Changing an antibody Fv against Aste57867_16043, residue by residue

The target is the Aste57867_16043 protein from Aphanomyces.

Target sequence, possibly a single domain of the protein: MLYREAAALVEDAAAYESRGEYERAAETFILAASGLESATDSEPDPKIQQLLRIKAREVESWGVNLYAWLEQGQPGTVPVRRAGSVLVVAETH

Starting antibody Fv, numbered sequentially along each chain: VH: EVQLQQSGPELVKPGASVKISCKASGYEFTSYRMNWMKQSPEKSLEWIGEIHPSDGVTTDNQKFKAKATLTVDKSSSTAYMQLKSLTSEDSAVYYCARGRGLYWGQGTSVTVSS VL: DIVLTQSPASLAVSLGQRATISCRASESLRLVTINFLQWYQQKPGQPPKVLIYAASNPSSGVPARFSGSGSGTDFSLNIHPVEEDDIAMYFCQQLVGTKRTFGGGTKLEIK

All structures and outcomes here come from computational prediction, and none has been measured.

The first design, heavy-chain p.Asp55Phe in CDR-H2, is a poorer predicted binder than the starting antibody, which remains the incumbent. Asp55 forms a salt bridge with target Arg24, whereas the phenylalanine cannot be placed with confidence. Losing the charge pair is a likely cause.

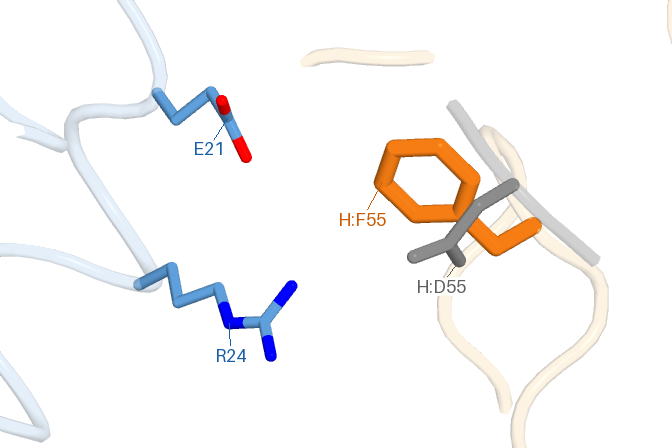
Heavy-chain p.Asp55Phe, with the old side chain in gray, the new one in orange, and target Glu21 and Arg24 in blue. Each close-up shows one of several predicted models, with close polar atoms joined by dashes; the discussion ignores those that don't recur across predictions.

Light-chain p.Phe36Gln in CDR-L1 is computed to be neutral and is not kept. The phenylalanine rests against target Ile30 and Val64, while glutamine finds no lasting partner. Elsewhere, heavy-chain Arg33 gains packing against target Glu27. The ring's hydrophobic contacts appear dispensable in this setting.

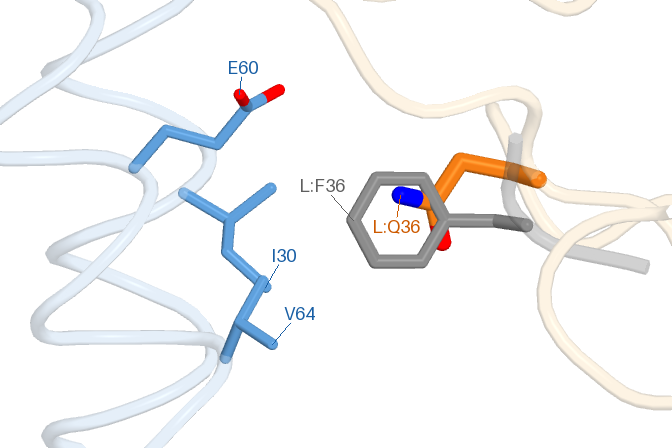
Light-chain p.Phe36Gln with target Ile30, Glu60 and Val64.

Heavy-chain p.Thr30Ile in CDR-H1 gives a better predicted binder, which becomes the incumbent. Threonine has no consistent contact, and isoleucine only grazes target Arg19, Gly20 and Glu21. The benefit may be indirect: heavy-chain Ser31 gains a backbone-to-backbone hydrogen bond with target Glu23 and a hydrogen bond to target Gln74, and heavy-chain Ser54 gains one to target Glu21. These seem to outweigh light-chain Val32 losing touch with target Ala56 and Arg57.

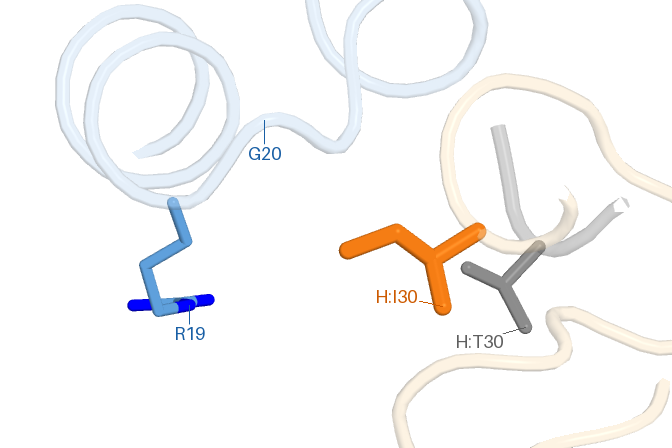
Heavy-chain p.Thr30Ile with target Arg19 and Gly20.

Light-chain p.Thr33Ser leaves predicted binding about level, so threonine stays. Both residues carry a hydroxyl, and both hydrogen-bond to target Glu60 through backbone and side chain, which probably explains the tie. Light-chain Ile34 loses its backbone bond to that glutamate, while new packing appears elsewhere against target Glu23, Ile30 and Glu71.

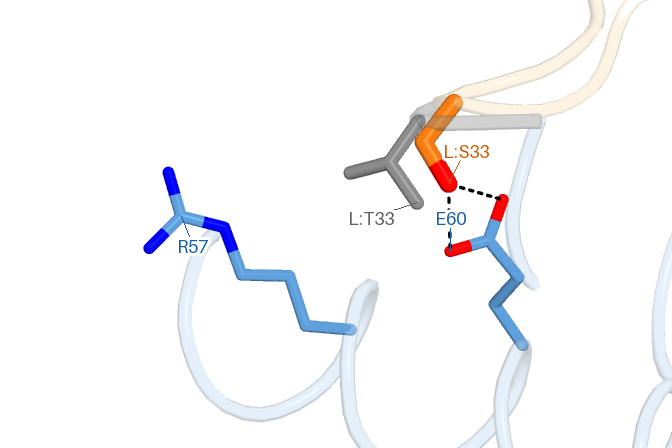
Light-chain p.Thr33Ser with target Arg57 and Glu60.

Heavy-chain p.Asp55Ser is computed to be strongly unfavorable and is dropped. In the incumbent, the aspartate pairs with target Arg24 despite lying near the negative charge of target Glu21. Serine has no reliably modelled position. A large aromatic and a small polar residue have now both fared worse here, suggesting that the carboxylate is worth more than any repulsion it brings.

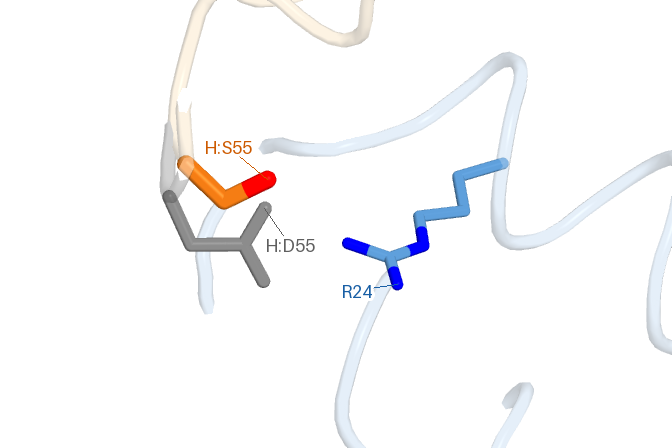
Heavy-chain p.Asp55Ser with target Arg24.

With heavy-chain p.Leu102Lys in CDR-H3, the design is a better predicted binder and takes over as the incumbent. Leucine simply lies against target Glu71. Lysine preserves that contact and adds a hydrogen bond to the glutamate's backbone, while light-chain Val32 regains contact with target Arg57. A long carbon stem ending in a positively charged donor plausibly suits this acidic spot better than a purely hydrophobic group.

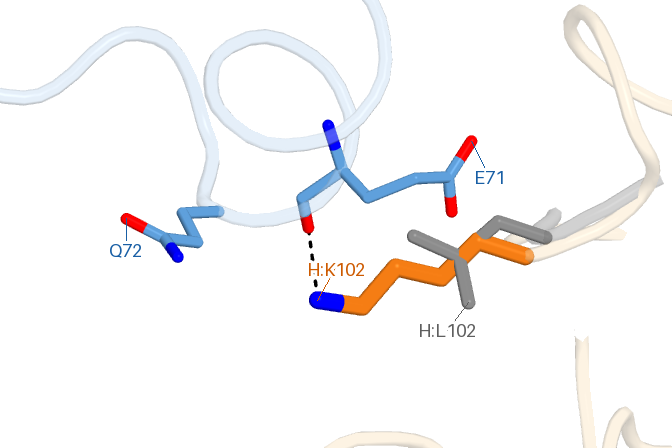
Heavy-chain p.Leu102Lys with target Glu71 and Gln72.

Light-chain p.Ile34Arg makes little difference to predicted binding and is not adopted. The backbone hydrogen bond to target Glu60 survives, while side-chain packing moves from that residue to target Val64. Light-chain Val32 also loses contact with target Glu37. The arginine forms no salt bridge, a reminder that placing a positive charge near an acid does not ensure that they pair.

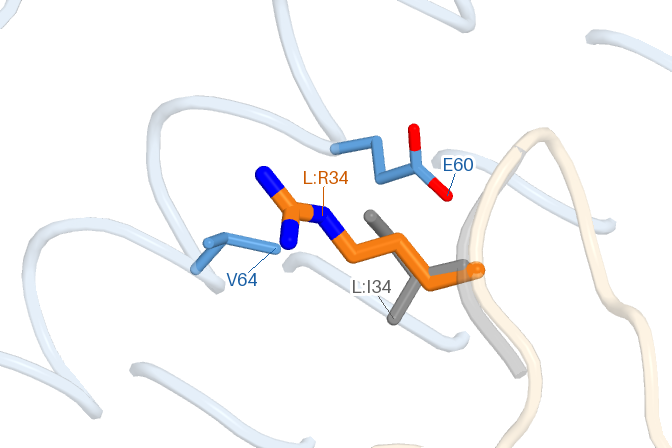
Light-chain p.Ile34Arg with target Glu60 and Val64.

Heavy-chain p.Ser54Tyr is computed to be neutral, and the incumbent stands. Serine touches and hydrogen-bonds to target Glu21, but tyrosine makes no persistent contact, and the antibody shifts on the target. Heavy-chain Ser31 and Tyr32 lose their bonds to target Glu23, Gln74 and Leu70. In apparent compensation, heavy-chain His52 bonds to target Glu21, and heavy-chain Tyr32 and Arg98 bond to target Gln74.

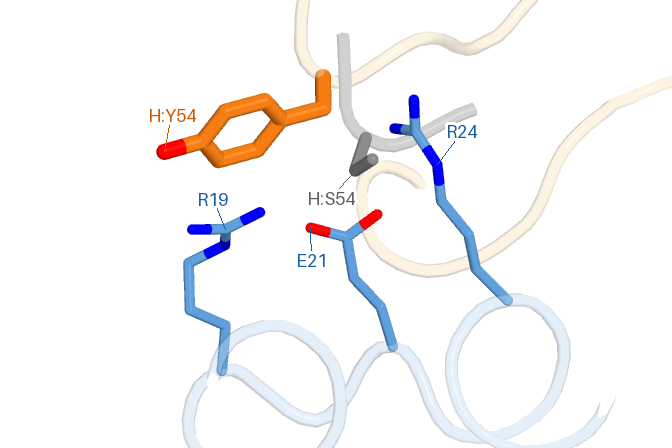
Heavy-chain p.Ser54Tyr with target Arg19, Glu21 and Arg24.

In CDR-L3, light-chain p.Arg100Asn yields neither a better nor a poorer predicted binder, so arginine is retained. Its salt bridge to target Glu27 disappears, and asparagine does not engage the target consistently. Either that bridge contributes little, or a new hydrogen bond from light-chain Ser59 to target Glu71 offsets it.

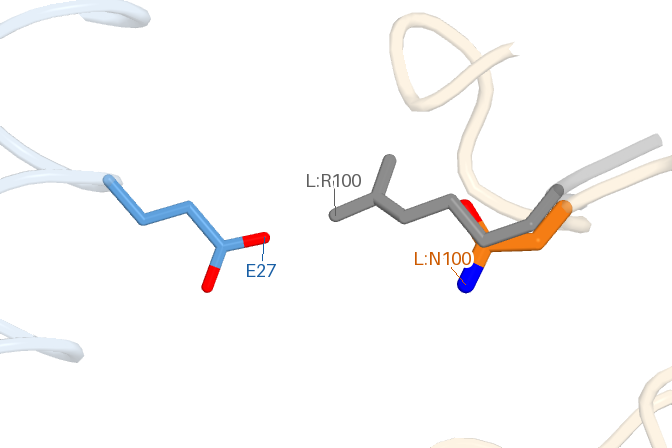
Light-chain p.Arg100Asn with target Glu27.

Heavy-chain p.Gly99Ala in CDR-H3 produces a much poorer predicted binder and is discarded. Glycine brushes target Glu23, and alanine brushes both Glu23 and Glu71. Heavy-chain His52 gains a hydrogen bond to target Arg24, and light-chain Val32 loses contact with target Glu37. These differences do not explain so large a drop. The loop may need glycine's small size or its unusual backbone freedom.

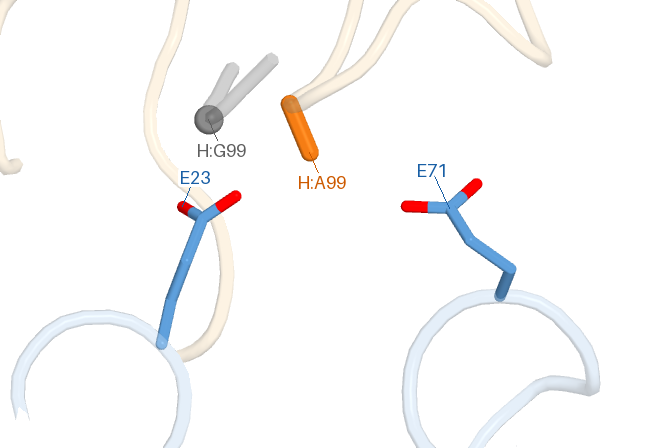
Heavy-chain p.Gly99Ala with target Glu23 and Glu71.

Predicted binding holds about steady with heavy-chain p.Tyr32Leu, which is not carried forward. Tyrosine sits against target Leu70 and hydrogen-bonds to its backbone. Leucine keeps the packing and also reaches target Glu23, although heavy-chain Arg100 loses its backbone bond to that glutamate. Heavy-chain Arg98 now bonds to the target Leu70 backbone, perhaps covering for the missing hydroxyl.

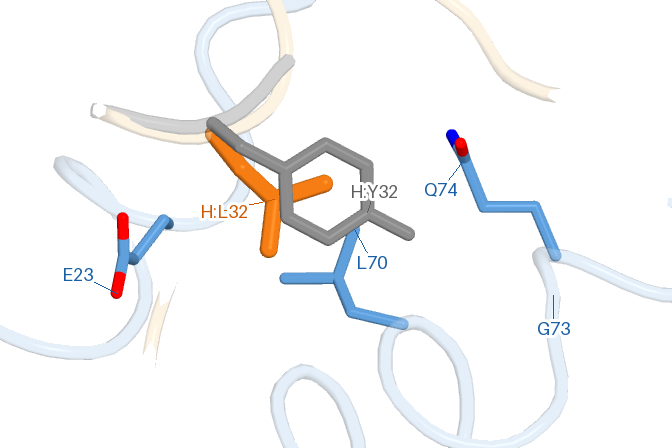
Heavy-chain p.Tyr32Leu with target Glu23, Leu70, Gly73 and Gln74.

Heavy-chain p.Arg33Asn is computed to be favorable, making this design the incumbent. Arginine forms salt bridges with target Glu23 and Glu27 and a hydrogen bond to target Tyr67. Asparagine gives these up, retaining only the packing and backbone hydrogen bond to Glu23. The contacts alone do not account for the gain. Possibly, fitting a long charged side chain here and stripping away its water costs more than its bonds repay.

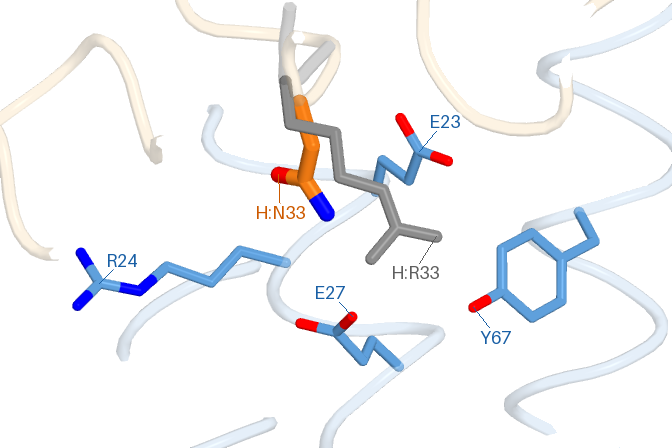
Heavy-chain p.Arg33Asn with target Glu23, Arg24, Glu27 and Tyr67.

Tried on this incumbent, light-chain p.Thr33Ser is again neutral in the prediction and is left out. Serine maintains the backbone and side-chain bonds to target Glu60 but lacks the contact that threonine now makes with target Arg57. Threonine's extra methyl group therefore seems to matter little.

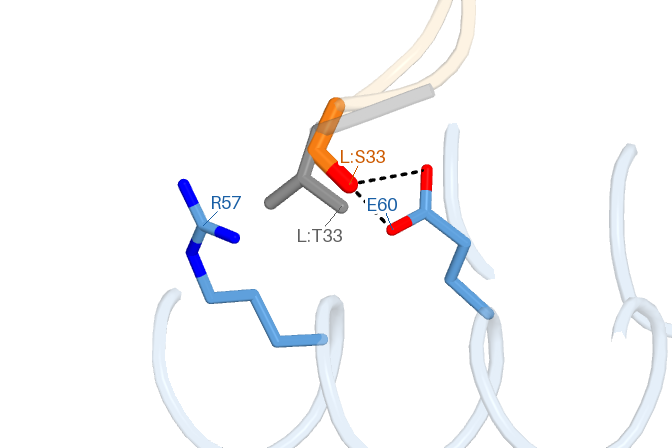
Light-chain p.Thr33Ser alongside target Arg57 and Glu60.

Heavy-chain p.Arg100Gly gives a comparable predicted binder and does not displace the incumbent. Arginine leans on target Tyr67 and bonds through its backbone to target Glu23, whereas glycine only skims Glu23. Heavy-chain Glu50 ends up near that same acid. These apparent costs may be balanced by heavy-chain Lys102 trading packing for a salt bridge with target Glu71, and by light-chain Ile34 reaching target Val64.

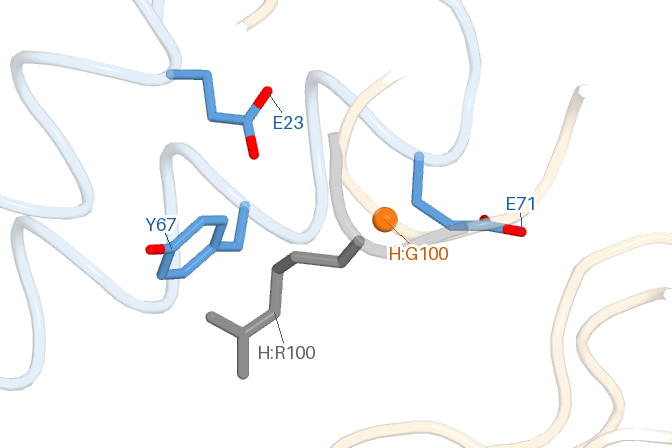
Heavy-chain p.Arg100Gly with target Glu23, Tyr67 and Glu71.

Heavy-chain p.Tyr32Asn is computed to be unfavorable, so tyrosine stays. Asparagine contacts target Glu23 but loses both the packing and the hydrogen bond at target Leu70. Among other shifts, heavy-chain Ser31 gains a backbone bond with target Tyr22, heavy-chain Glu50 nears the like-charged target Glu23, and light-chain Arg100 loses its salt bridge. Since leucine is tolerated here in an earlier design, hydrophobic contact with target Leu70 looks like the important feature.

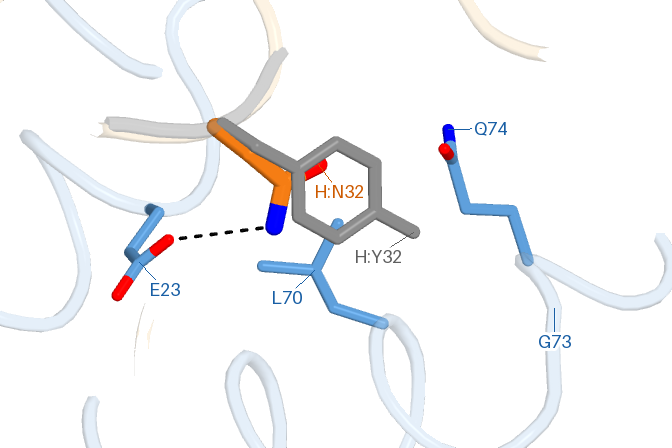
Heavy-chain p.Tyr32Asn with target Glu23, Leu70, Gly73 and Gln74.

The design with light-chain p.Val32Lys is a poorer predicted binder and is set aside. Valine nestles among target Ala33, Glu37, Ala56, Arg57 and Glu60, with a backbone hydrogen bond to Glu60. Lysine gains a salt bridge to Glu37 but touches only the glutamates and loses the backbone bond. Light-chain Thr33 also lets go of target Arg57, and light-chain Ile34 of target Glu60. The charge pair apparently cannot make up for a loop that fits less snugly.

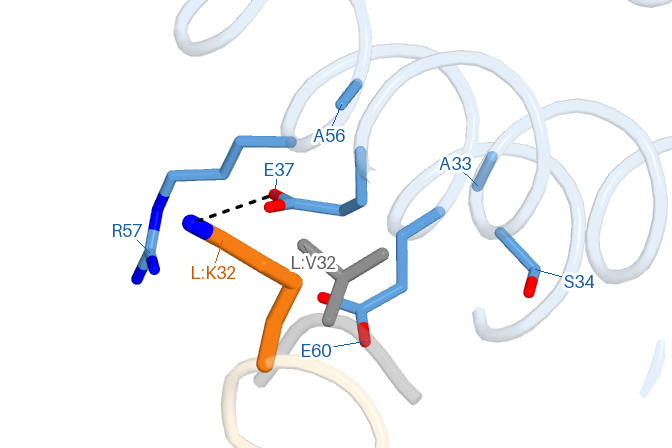
Light-chain p.Val32Lys with target Ala33, Ser34, Glu37, Ala56, Arg57 and Glu60.

The best design overall carries heavy-chain p.Thr30Ile + p.Arg33Asn + p.Leu102Lys, with the light chain unchanged. It is a far better predicted binder than the starting antibody, and its interface is modelled with confidence.

Final sequence: VH: EVQLQQSGPELVKPGASVKISCKASGYEFISYNMNWMKQSPEKSLEWIGEIHPSDGVTTDNQKFKAKATLTVDKSSSTAYMQLKSLTSEDSAVYYCARGRGKYWGQGTSVTVSS VL: DIVLTQSPASLAVSLGQRATISCRASESLRLVTINFLQWYQQKPGQPPKVLIYAASNPSSGVPARFSGSGSGTDFSLNIHPVEEDDIAMYFCQQLVGTKRTFGGGTKLEIK

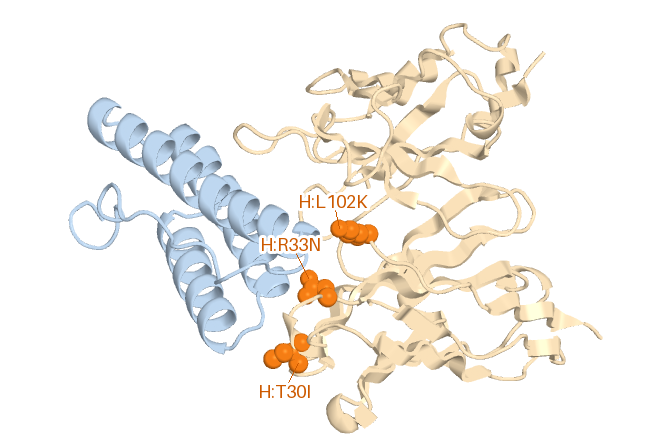
The whole final complex, with the target in pale blue, the antibody in pale orange, and the side chains of heavy-chain p.Thr30Ile + p.Arg33Asn + p.Leu102Lys as orange spheres.

Against this target, the predictions favor a heavy chain that spans the stretch from target Glu21 to Arg24 and the patch around target Leu70 and Glu71. On the heavy chain, that means Asp55 to pair with target Arg24, a hydrophobic tyrosine or leucine at position 32 to cover target Leu70, and Lys102 to pack against and hydrogen-bond with target Glu71. Heavy-chain position 33 does better with a compact, neutral asparagine than with arginine beside target Glu23. Isoleucine is favored at heavy-chain position 30, perhaps because it helps Ser31 and Ser54 of the same chain form hydrogen bonds.

On the light chain, the predictions favor residues 32 to 34 holding target Glu60 through their backbones, with a small hydrophobic valine at position 32 and either threonine or serine at position 33. There is more latitude in the side chains at light-chain positions 34, 36 and 100 and heavy-chain positions 54 and 100, where each single change tried is about neutral.

The changes to avoid, by these predictions, are removing the acid at heavy-chain Asp55, enlarging heavy-chain Gly99, putting a short polar residue at heavy-chain position 32, and placing a long charged one at light-chain position 32. Although the site is rich in glutamates, close fit and backbone hydrogen bonds appear to be a better guide to predicted binding than added positive charge alone.